# Fitting a minibinder to lectoxin-Lio3

How do you cover a greasy patch of protein when charged groups sit right beside it? Aromatic rings and leucines favor burial, while their polar neighbors need partners to replace the water they lose. That is the problem posed by our site on the C-type lectin lectoxin-Lio3, from Erythrolamprus poecilogyrus.

Here is the target: NQNCPSGWFPHNISCYKLFTERKNWDQAQRTCMEEQENGQLASITDADTAVKLSNKLSGNWNFFDIWFGLSLSKTRGFWLWPDGSMVTFTNWGKGEPNNFWDMESCAALTAASGYLSWNDKNCGLLHYFICQTQSRGG

And here is our starting binder, a 90-residue helical protein: MSEYVRQALAEYAKMASEALQSQDVVEAMTVLEETKDFIRAYDPDSPQLLEGVEELTPEERAALEALKVLVPELERRVERLKQRQRERQQ

The two are predicted to dock like this:
């Protein structure tokens, strides 16, 4: 909707923005938090959001994977969104997740799939990233 | 033929070739993983081939095969860089 900060696009009660700087997952999350109040790497909790983001992100020159907010908590043993909630909707690519590295499992939207499918990655890899913020009262 | 596939083949070949010369393990690992993701999605012989991918032209197939040859070279490069990083941290 029209209630998003400049350069952010709306979907449901949230606003999203692609950042085209390559950062590791932790750096990307910090950037999202610094850019907007209540900013975070994006959560993708339903199919409509997955499709909306895939369509918006499949624009020009999309050869780089894109971090989003999903990471494996080593203390809990579960994949979690940045707010600590557990994953119910998933869009893993064929054979994913398949990374066996503790502490280094984060998820990215793959350029090859048009940013629809998820792949687990070493969190230290350098990817573009998509931030989310919520509207007031969010 | 998808314009994306032709452009992606050229871009991944360029990035993989550059990564073979990189001294930065994280950059090399990133390119390796992105290249492997692309190959898995578009190689007709891949069990992870995306649905609906158009048949590659002969030129695209040759470019894909050349890119597949770079992958094990880049894997070896990444392993060497990881070893240097481990040695520096000891």
């Amino acid at each position: 909707n029209q209630n998003c900060p400049s350069g952010w696009f709306p979907h449901n009660i949230s606003c999203y923005k692609l950042f085209t700087e390559r950062k590791n997952w932790d750096q990307a999350q910090r950037t999202c938090m610094e850019e907007q109040e209540n900013g975070q790497l994006a959560s993708i909790t339903d199919a409509d959001t997955a499709v909306k983001l895939s369509n918006k992100l499949s624009g020009n020159w999309n050869f780089f994977d894109i971090w989003f907010g999903l990471s494996l908590s080593k203390t809990r043993g579960f994949w979690l969104w940045p707010d600590g909630s557990m994953v119910t909707f998933t869009n893993w690519g064929k054979g994913e997740p398949n990374n066996f590295w503790d502490m280094e499992s984060c998820a990215a939207l793959t350029a090859a799939s048009g940013y629809l499918s998820w792949n687990d990655k070493n969190c230290g890899l350098l990817h573009y990233f998509i931030c989310q913020t919520q509207s007031r009262g969010g | 033929m998808s314009e994306y596939v032709r452009q992606a083949l050229a871009e991944y070949a360029k990035m993989a070739s550059e990564a073979l010369q990189s001294q930065d393990v994280v950059e090399a690992m990133t390119v390796l993983e992105e290249t492997k993701d692309f190959i898995r999605a578009y190689d007709p012989d891949s069990p992870q081939l995306l649905e609906g991918v158009e048949e590659l032209t002969p030129e695209e197939r040759a470019a894909l095969e050349a890119l597949k040859v770079l992958v094990p070279e880049l894997e070896r490069r990444v392993e060497r860089l990881k070893q240097r990083q481990r040695e520096r941290q000891q």

Every structure here is computed, and each effect on binding comes from calculation, with no experiment behind it. Each variant edits the binder and is compared with the baseline, the best design so far.

## The edges of the site

We begin with Y4P/D37W. Y4, in helix 1, rests on target F63 and hydrogen-bonds to the backbone of A111. D37, in helix 2, sits near target D65, hydrogen-bonds to N119 and forms a salt bridge with K121. Given these edits, the model expects greatly diminished binding. No reliable pose emerges. Proline may disturb the helix, and tryptophan cannot replace a charge pair, but we cannot separate their effects.

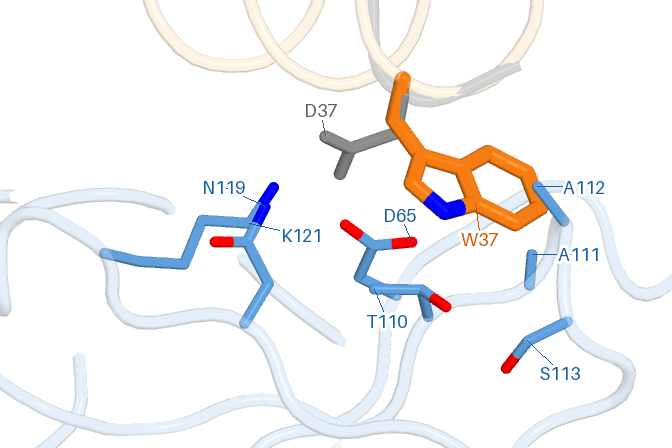
D37W overlaid on the earlier pose near target D65, N119 and K121, with the old side chain gray, the new one orange and target residues blue. The close-ups each come from a single predicted structure, whose polar contacts are dashed; the text goes by what most predictions agree on, which may be fewer bonds.

Next comes A41E/L49F. A41 grazes target A112, and the backbone of loop residue L49 bonds to target K94. The predicted grip is looser than the baseline's. E41 packs against A112, but F49 has no lasting contact. Salt bridges also shift: target R22 trades binder E34 for E27, and target E96 gains binder R40. The loss has no obvious single source.

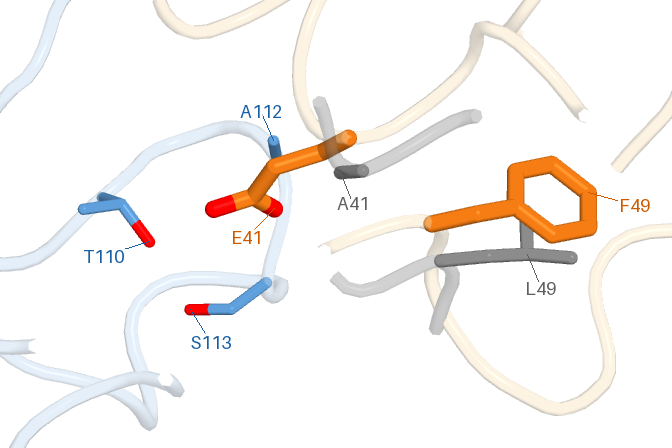
A41E/L49F, with target T110, A112 and S113.

## Helix 2 along the target's leucines

T30M replaces a threonine that hydrogen-bonds to the backbone of target L126. This edit sharply weakens the modelled association, leaving no trustworthy pose. Methionine is longer and has no hydroxyl, and either difference could matter.

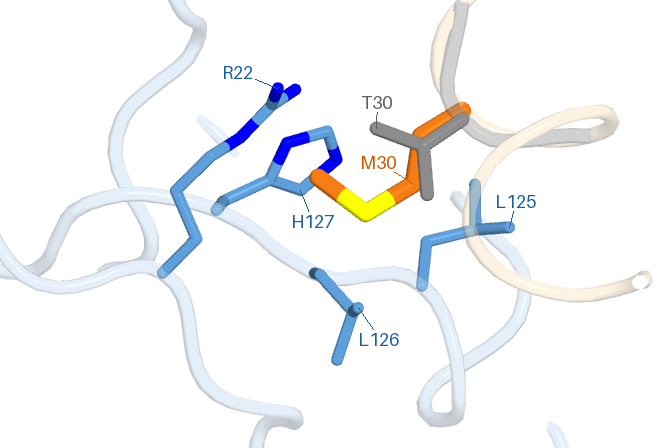
T30M overlaid on the earlier pose, beside target R22, L125, L126 and H127.

Now consider E33N, where the glutamate lies against target L125. The model expects much poorer binding and cannot place the binder with confidence. Asparagine is both shorter and neutral, so length or charge might be responsible.

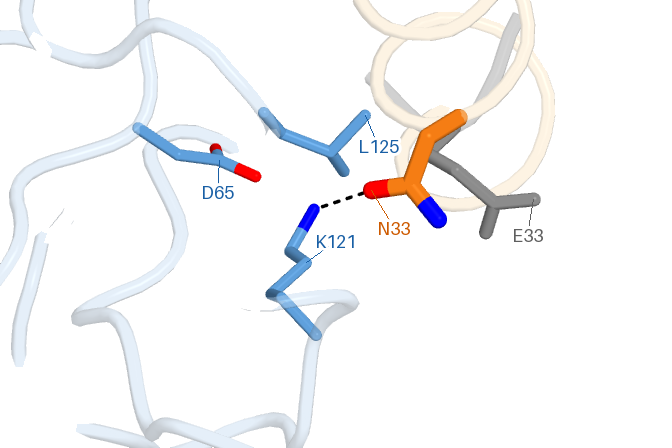
E33N, with target D65, K121 and L125.

E33Q changes the same L125 contact, keeping the length while removing the charge. The binder is predicted to hold far more loosely, again without a dependable pose. That points toward charge, perhaps because target K121 is nearby.

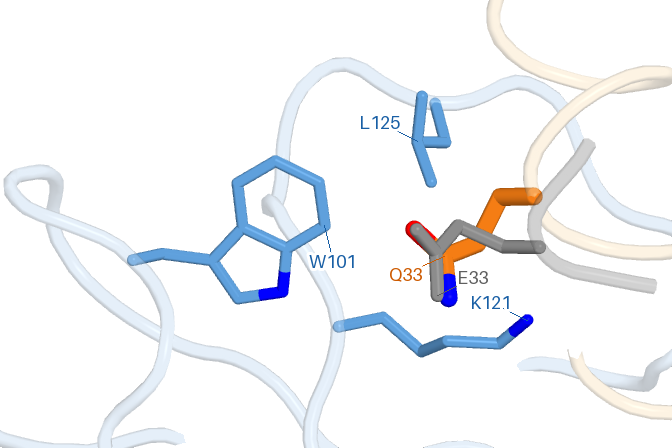
E33Q, with target W101, K121 and L125.

## The polar center and its flanks

Take Y4F/E34Q/V53Q. Y4 touches target F63 and A111, while loop residue V53 has no steady partner. E34 pairs with target R22, packs against F64 and H127, and bonds to H127 and the backbone of D65, close to that residue's negative charge. Together, these edits strengthen the predicted association, and all three enter the baseline.

F4 lies against target W61 and F63. Q34 bonds to the F63 and D65 backbones and to H127, binder E27 takes over R22, and Q53 stays clear. Relieving repulsion from D65 is a plausible explanation, though no edit is isolated.

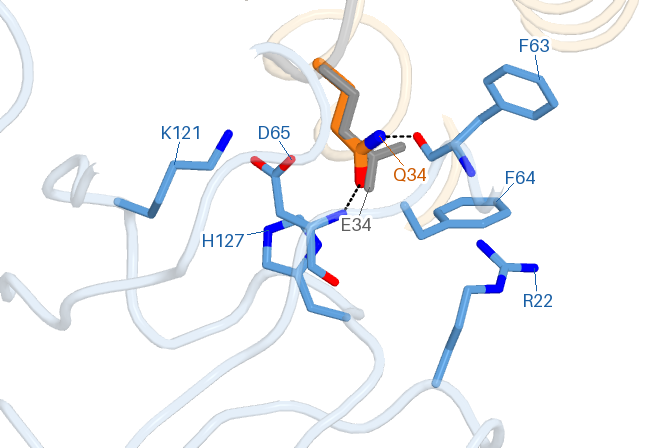
E34Q, with target R22, F63, F64, D65, K121 and H127.

Q7S/E27Q alters a glutamine resting on target W61 and F63, along with the glutamate paired with R22. Expected binding falls steeply. Neither new residue keeps a steady contact, and binder Q34 loses its bond to the D65 backbone. Serine probably lacks the reach, and glutamine cannot form a salt bridge.

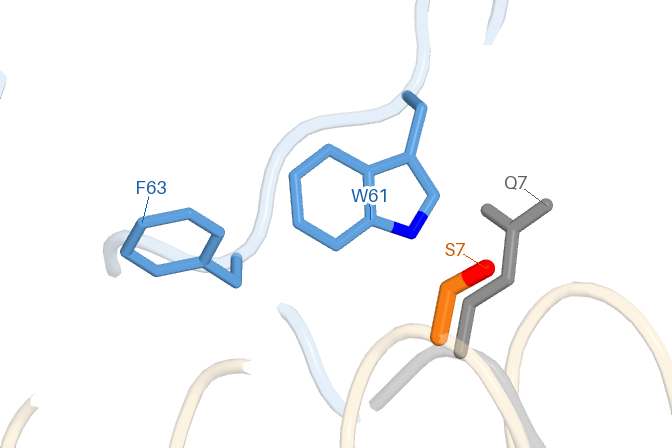
Q7S, with target W61 and F63.

In E3M/Q34H, E3 only brushes target W61, whereas Q34 bonds to target F63, D65 and H127. The modelled grip becomes much looser. M3 finds no stable partner. H34 still packs on F64 and D65 and bonds to the D65 backbone, but the F63 and H127 bonds disappear.

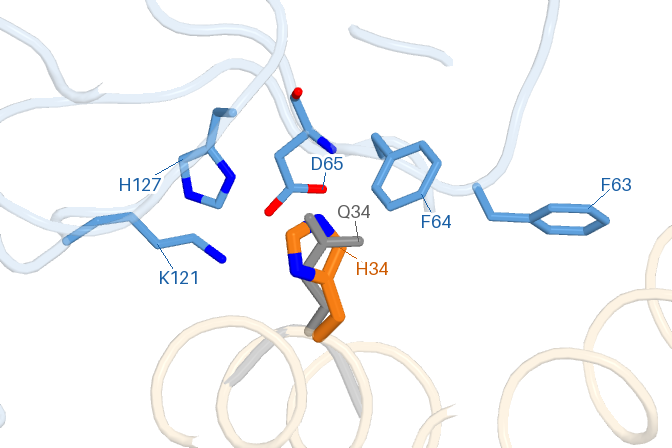
Q34H, with target F63, F64, D65, K121 and H127.

Q34H/Q48H pairs that central edit with one at loop residue Q48, which bonds to the backbone of target K94. The predicted association is far weaker. H48 keeps its bond and adds packing on K94, while H34 loses the same bonds as before. The shared histidine is therefore our likeliest suspect, its ring perhaps unable to match the amide's geometry.

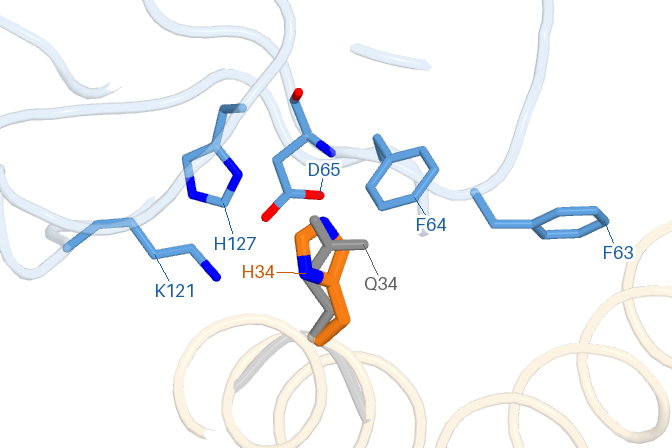
Q34H in this variant, with target F63, F64, D65, K121 and H127.

E33D shortens the acid lying against target L125. Given this edit, the model expects improved binding, so we carry it forward. D33 keeps L125 and forms a salt bridge with target K121, despite approaching D65. Binder T30 gains packing on F64, and Q34 exchanges its H127 bond for bonds to D65 and K121. The shorter acid apparently positions its charge better, which fits the poor showing of both amides.

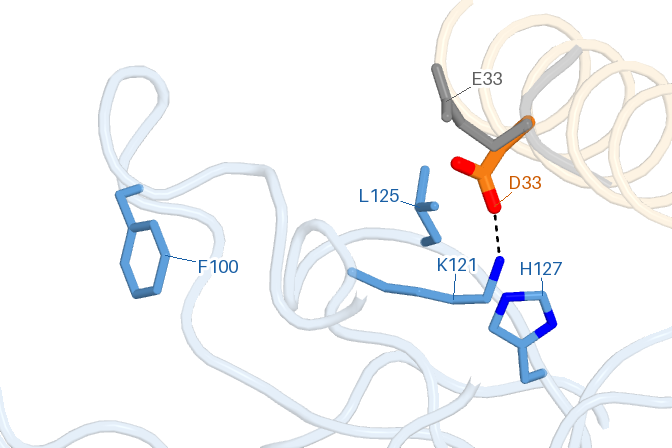
E33D, with target F100, K121, L125 and H127.

## The loop beside target K94

P47F changes a loop proline whose backbone bonds to target K94. The predicted grip is about as tight as before, and the baseline stands. The backbone bond survives, although binder Q34 loses its bond to K121. The new ring finds nothing to pack on, which may explain the indifference.

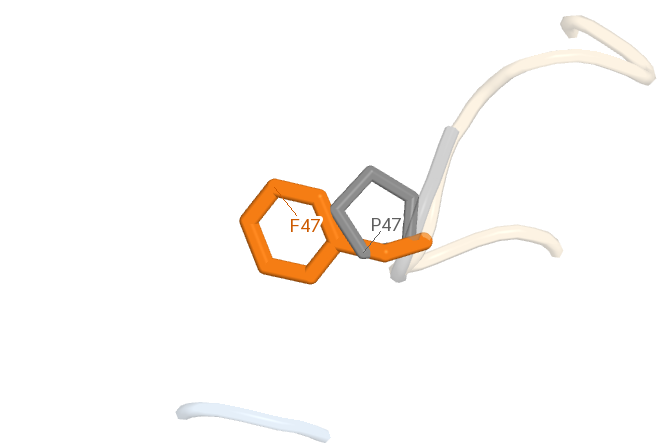
P47F, with no target residue close enough to be drawn.

## Around target F64

Q34A trims the glutamine that packs on target F64, D65 and H127 and bonds to F63, D65 and K121. This weakens the modelled association. A34 retains only F64, and binder F4 leaves F63. Binder V31 gains packing on F64 and D33 on K121, but that seems not to repay the lost hydrogen bonds.

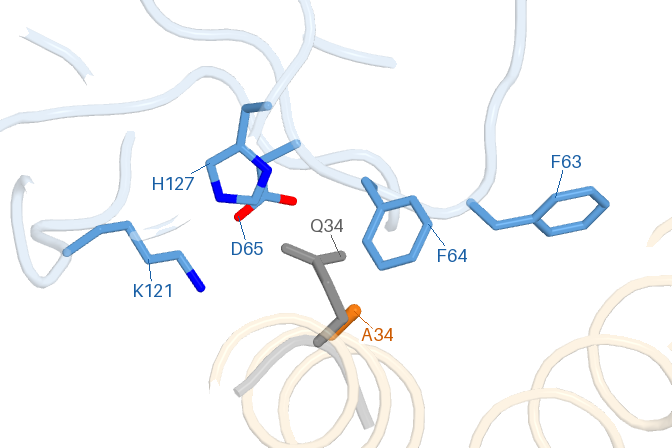
Q34A, with target F63, F64, D65, K121 and H127.

T30M/Q34R/D37G changes T30 at target F64 and L126, Q34 at the polar center, and D37 at N119 and K121. The model expects drastically diminished binding and offers no credible pose. T30M was already damaging alone in an earlier baseline, so we learn little about the other edits.

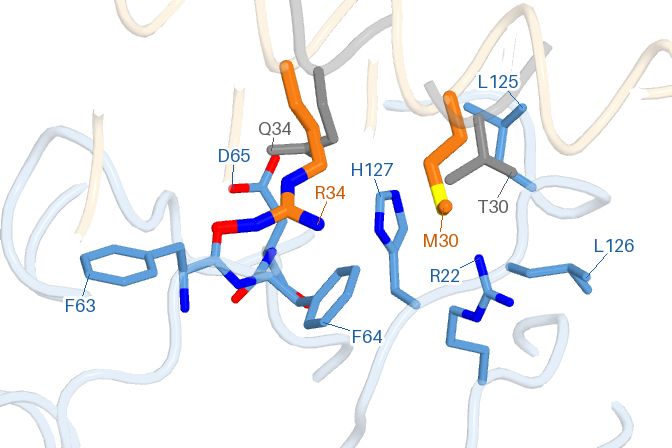
Q34R and T30M, with target R22, F63, F64, D65, L125, L126 and H127.

Q34W/Y42I replaces the central amide and a tyrosine that packs on target A112 and bonds to its backbone. The binder is predicted to grip far more loosely. W34 lies against target R22, F64 and H127, but bonds only to H127, and I42 loses A112. Binder T30 also leaves F64, and P47 leaves K94. Bulk at 34 may displace its neighbors, though the tyrosine's loss could matter too.

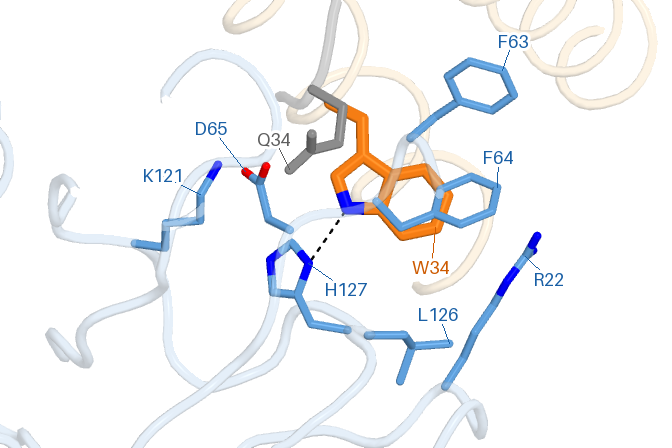
Q34W, with target R22, F63, F64, D65, K121, L126 and H127.

T30S removes a methyl group from the threonine that packs on target F64 and L126 and bonds to the L126 backbone. The computed association weakens. S30 keeps the hydrogen bond but loses the packing, and binder Q34 lets go of K121. Despite added packing elsewhere on target W61 and K121, the methyl appears to earn its place.

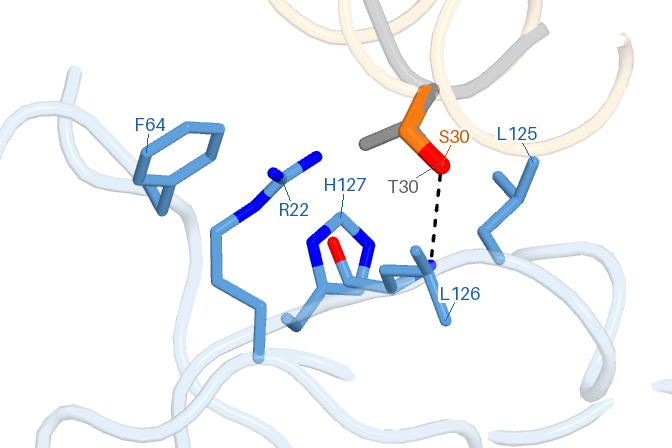
T30S, with target R22, F64, L125, L126 and H127.

## The aromatic patch and the helix 2 face

In F4Y/R40K, F4 rests on target W61 and F63, while R40 barely reaches target E96 and N119. The model expects better binding, and both edits join the baseline. Y4 keeps the aromatic contacts, and K40 forms a salt bridge with E96. Binder E3 and Q7 settle on W61, Q7 leaves F63, and D33 packs on K121. The new charge pair may help, but the edits are tested only together.

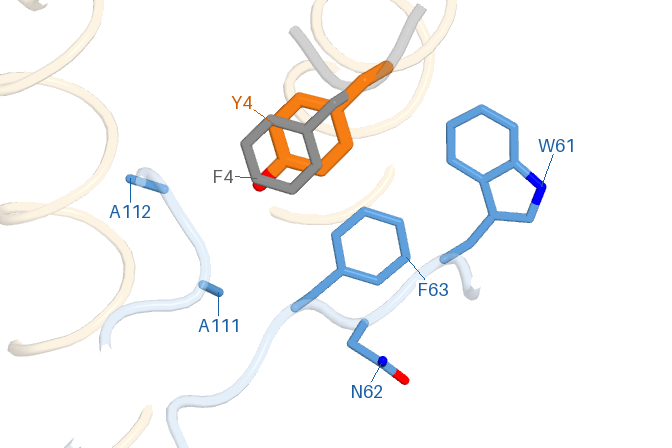
F4Y, with target W61, N62, F63, A111 and A112.

T30I keeps threonine's branching at target F64 and L126 but replaces the hydroxyl-bearing arm with hydrocarbon. The predicted grip is far looser, with no convincing pose. As with methionine, a larger side chain that cannot bond to the L126 backbone seems a poor fit.

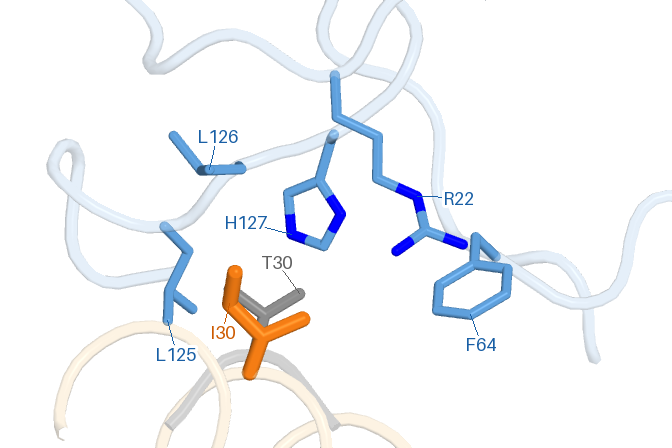
T30I, with target R22, F64, L125, L126 and H127.

## What this target asks of a binder

The best design carries E33D/E34Q/R40K/V53Q, with position 4 back at tyrosine. Its modelled interface is confident, and it is predicted to bind far better than the start.

Here is its sequence: MSEYVRQALAEYAKMASEALQSQDVVEAMTVLDQTKDFIKAYDPDSPQLLEGQEELTPEERAALEALKVLVPELERRVERLKQRQRERQQ

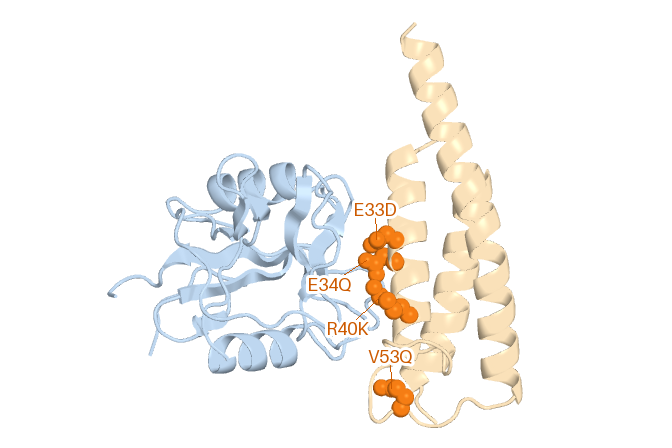
The final complex, with the target pale blue, the binder pale orange and side chains that differ from the start as orange spheres.

The predictions favor a helix 1 that covers target W61, F63 and F64, using an aromatic residue at 4 supported by Q7, A8, E11, Y12 and M15. On helix 2, binder V26 and M29 cover the target's leucines. Position 30 favors threonine, which offers both a hydroxyl for the L126 backbone and a methyl for packing. Position 33 favors aspartate facing target K121, and position 34 a glutamine that bonds to the F63 and D65 backbones.

Around that center, the favored design pairs binder E27 with target R22, D37 with K121, K40 with E96, and Y42 with A112, although these positions were changed only alongside others. Its loop holds target K94 through backbone bonds, and a ring at 47 adds nothing. The predictions argue against neutral amides at 33, larger hydrophobic residues or serine at 30, and alanine or, less certainly, bulky side chains at 34.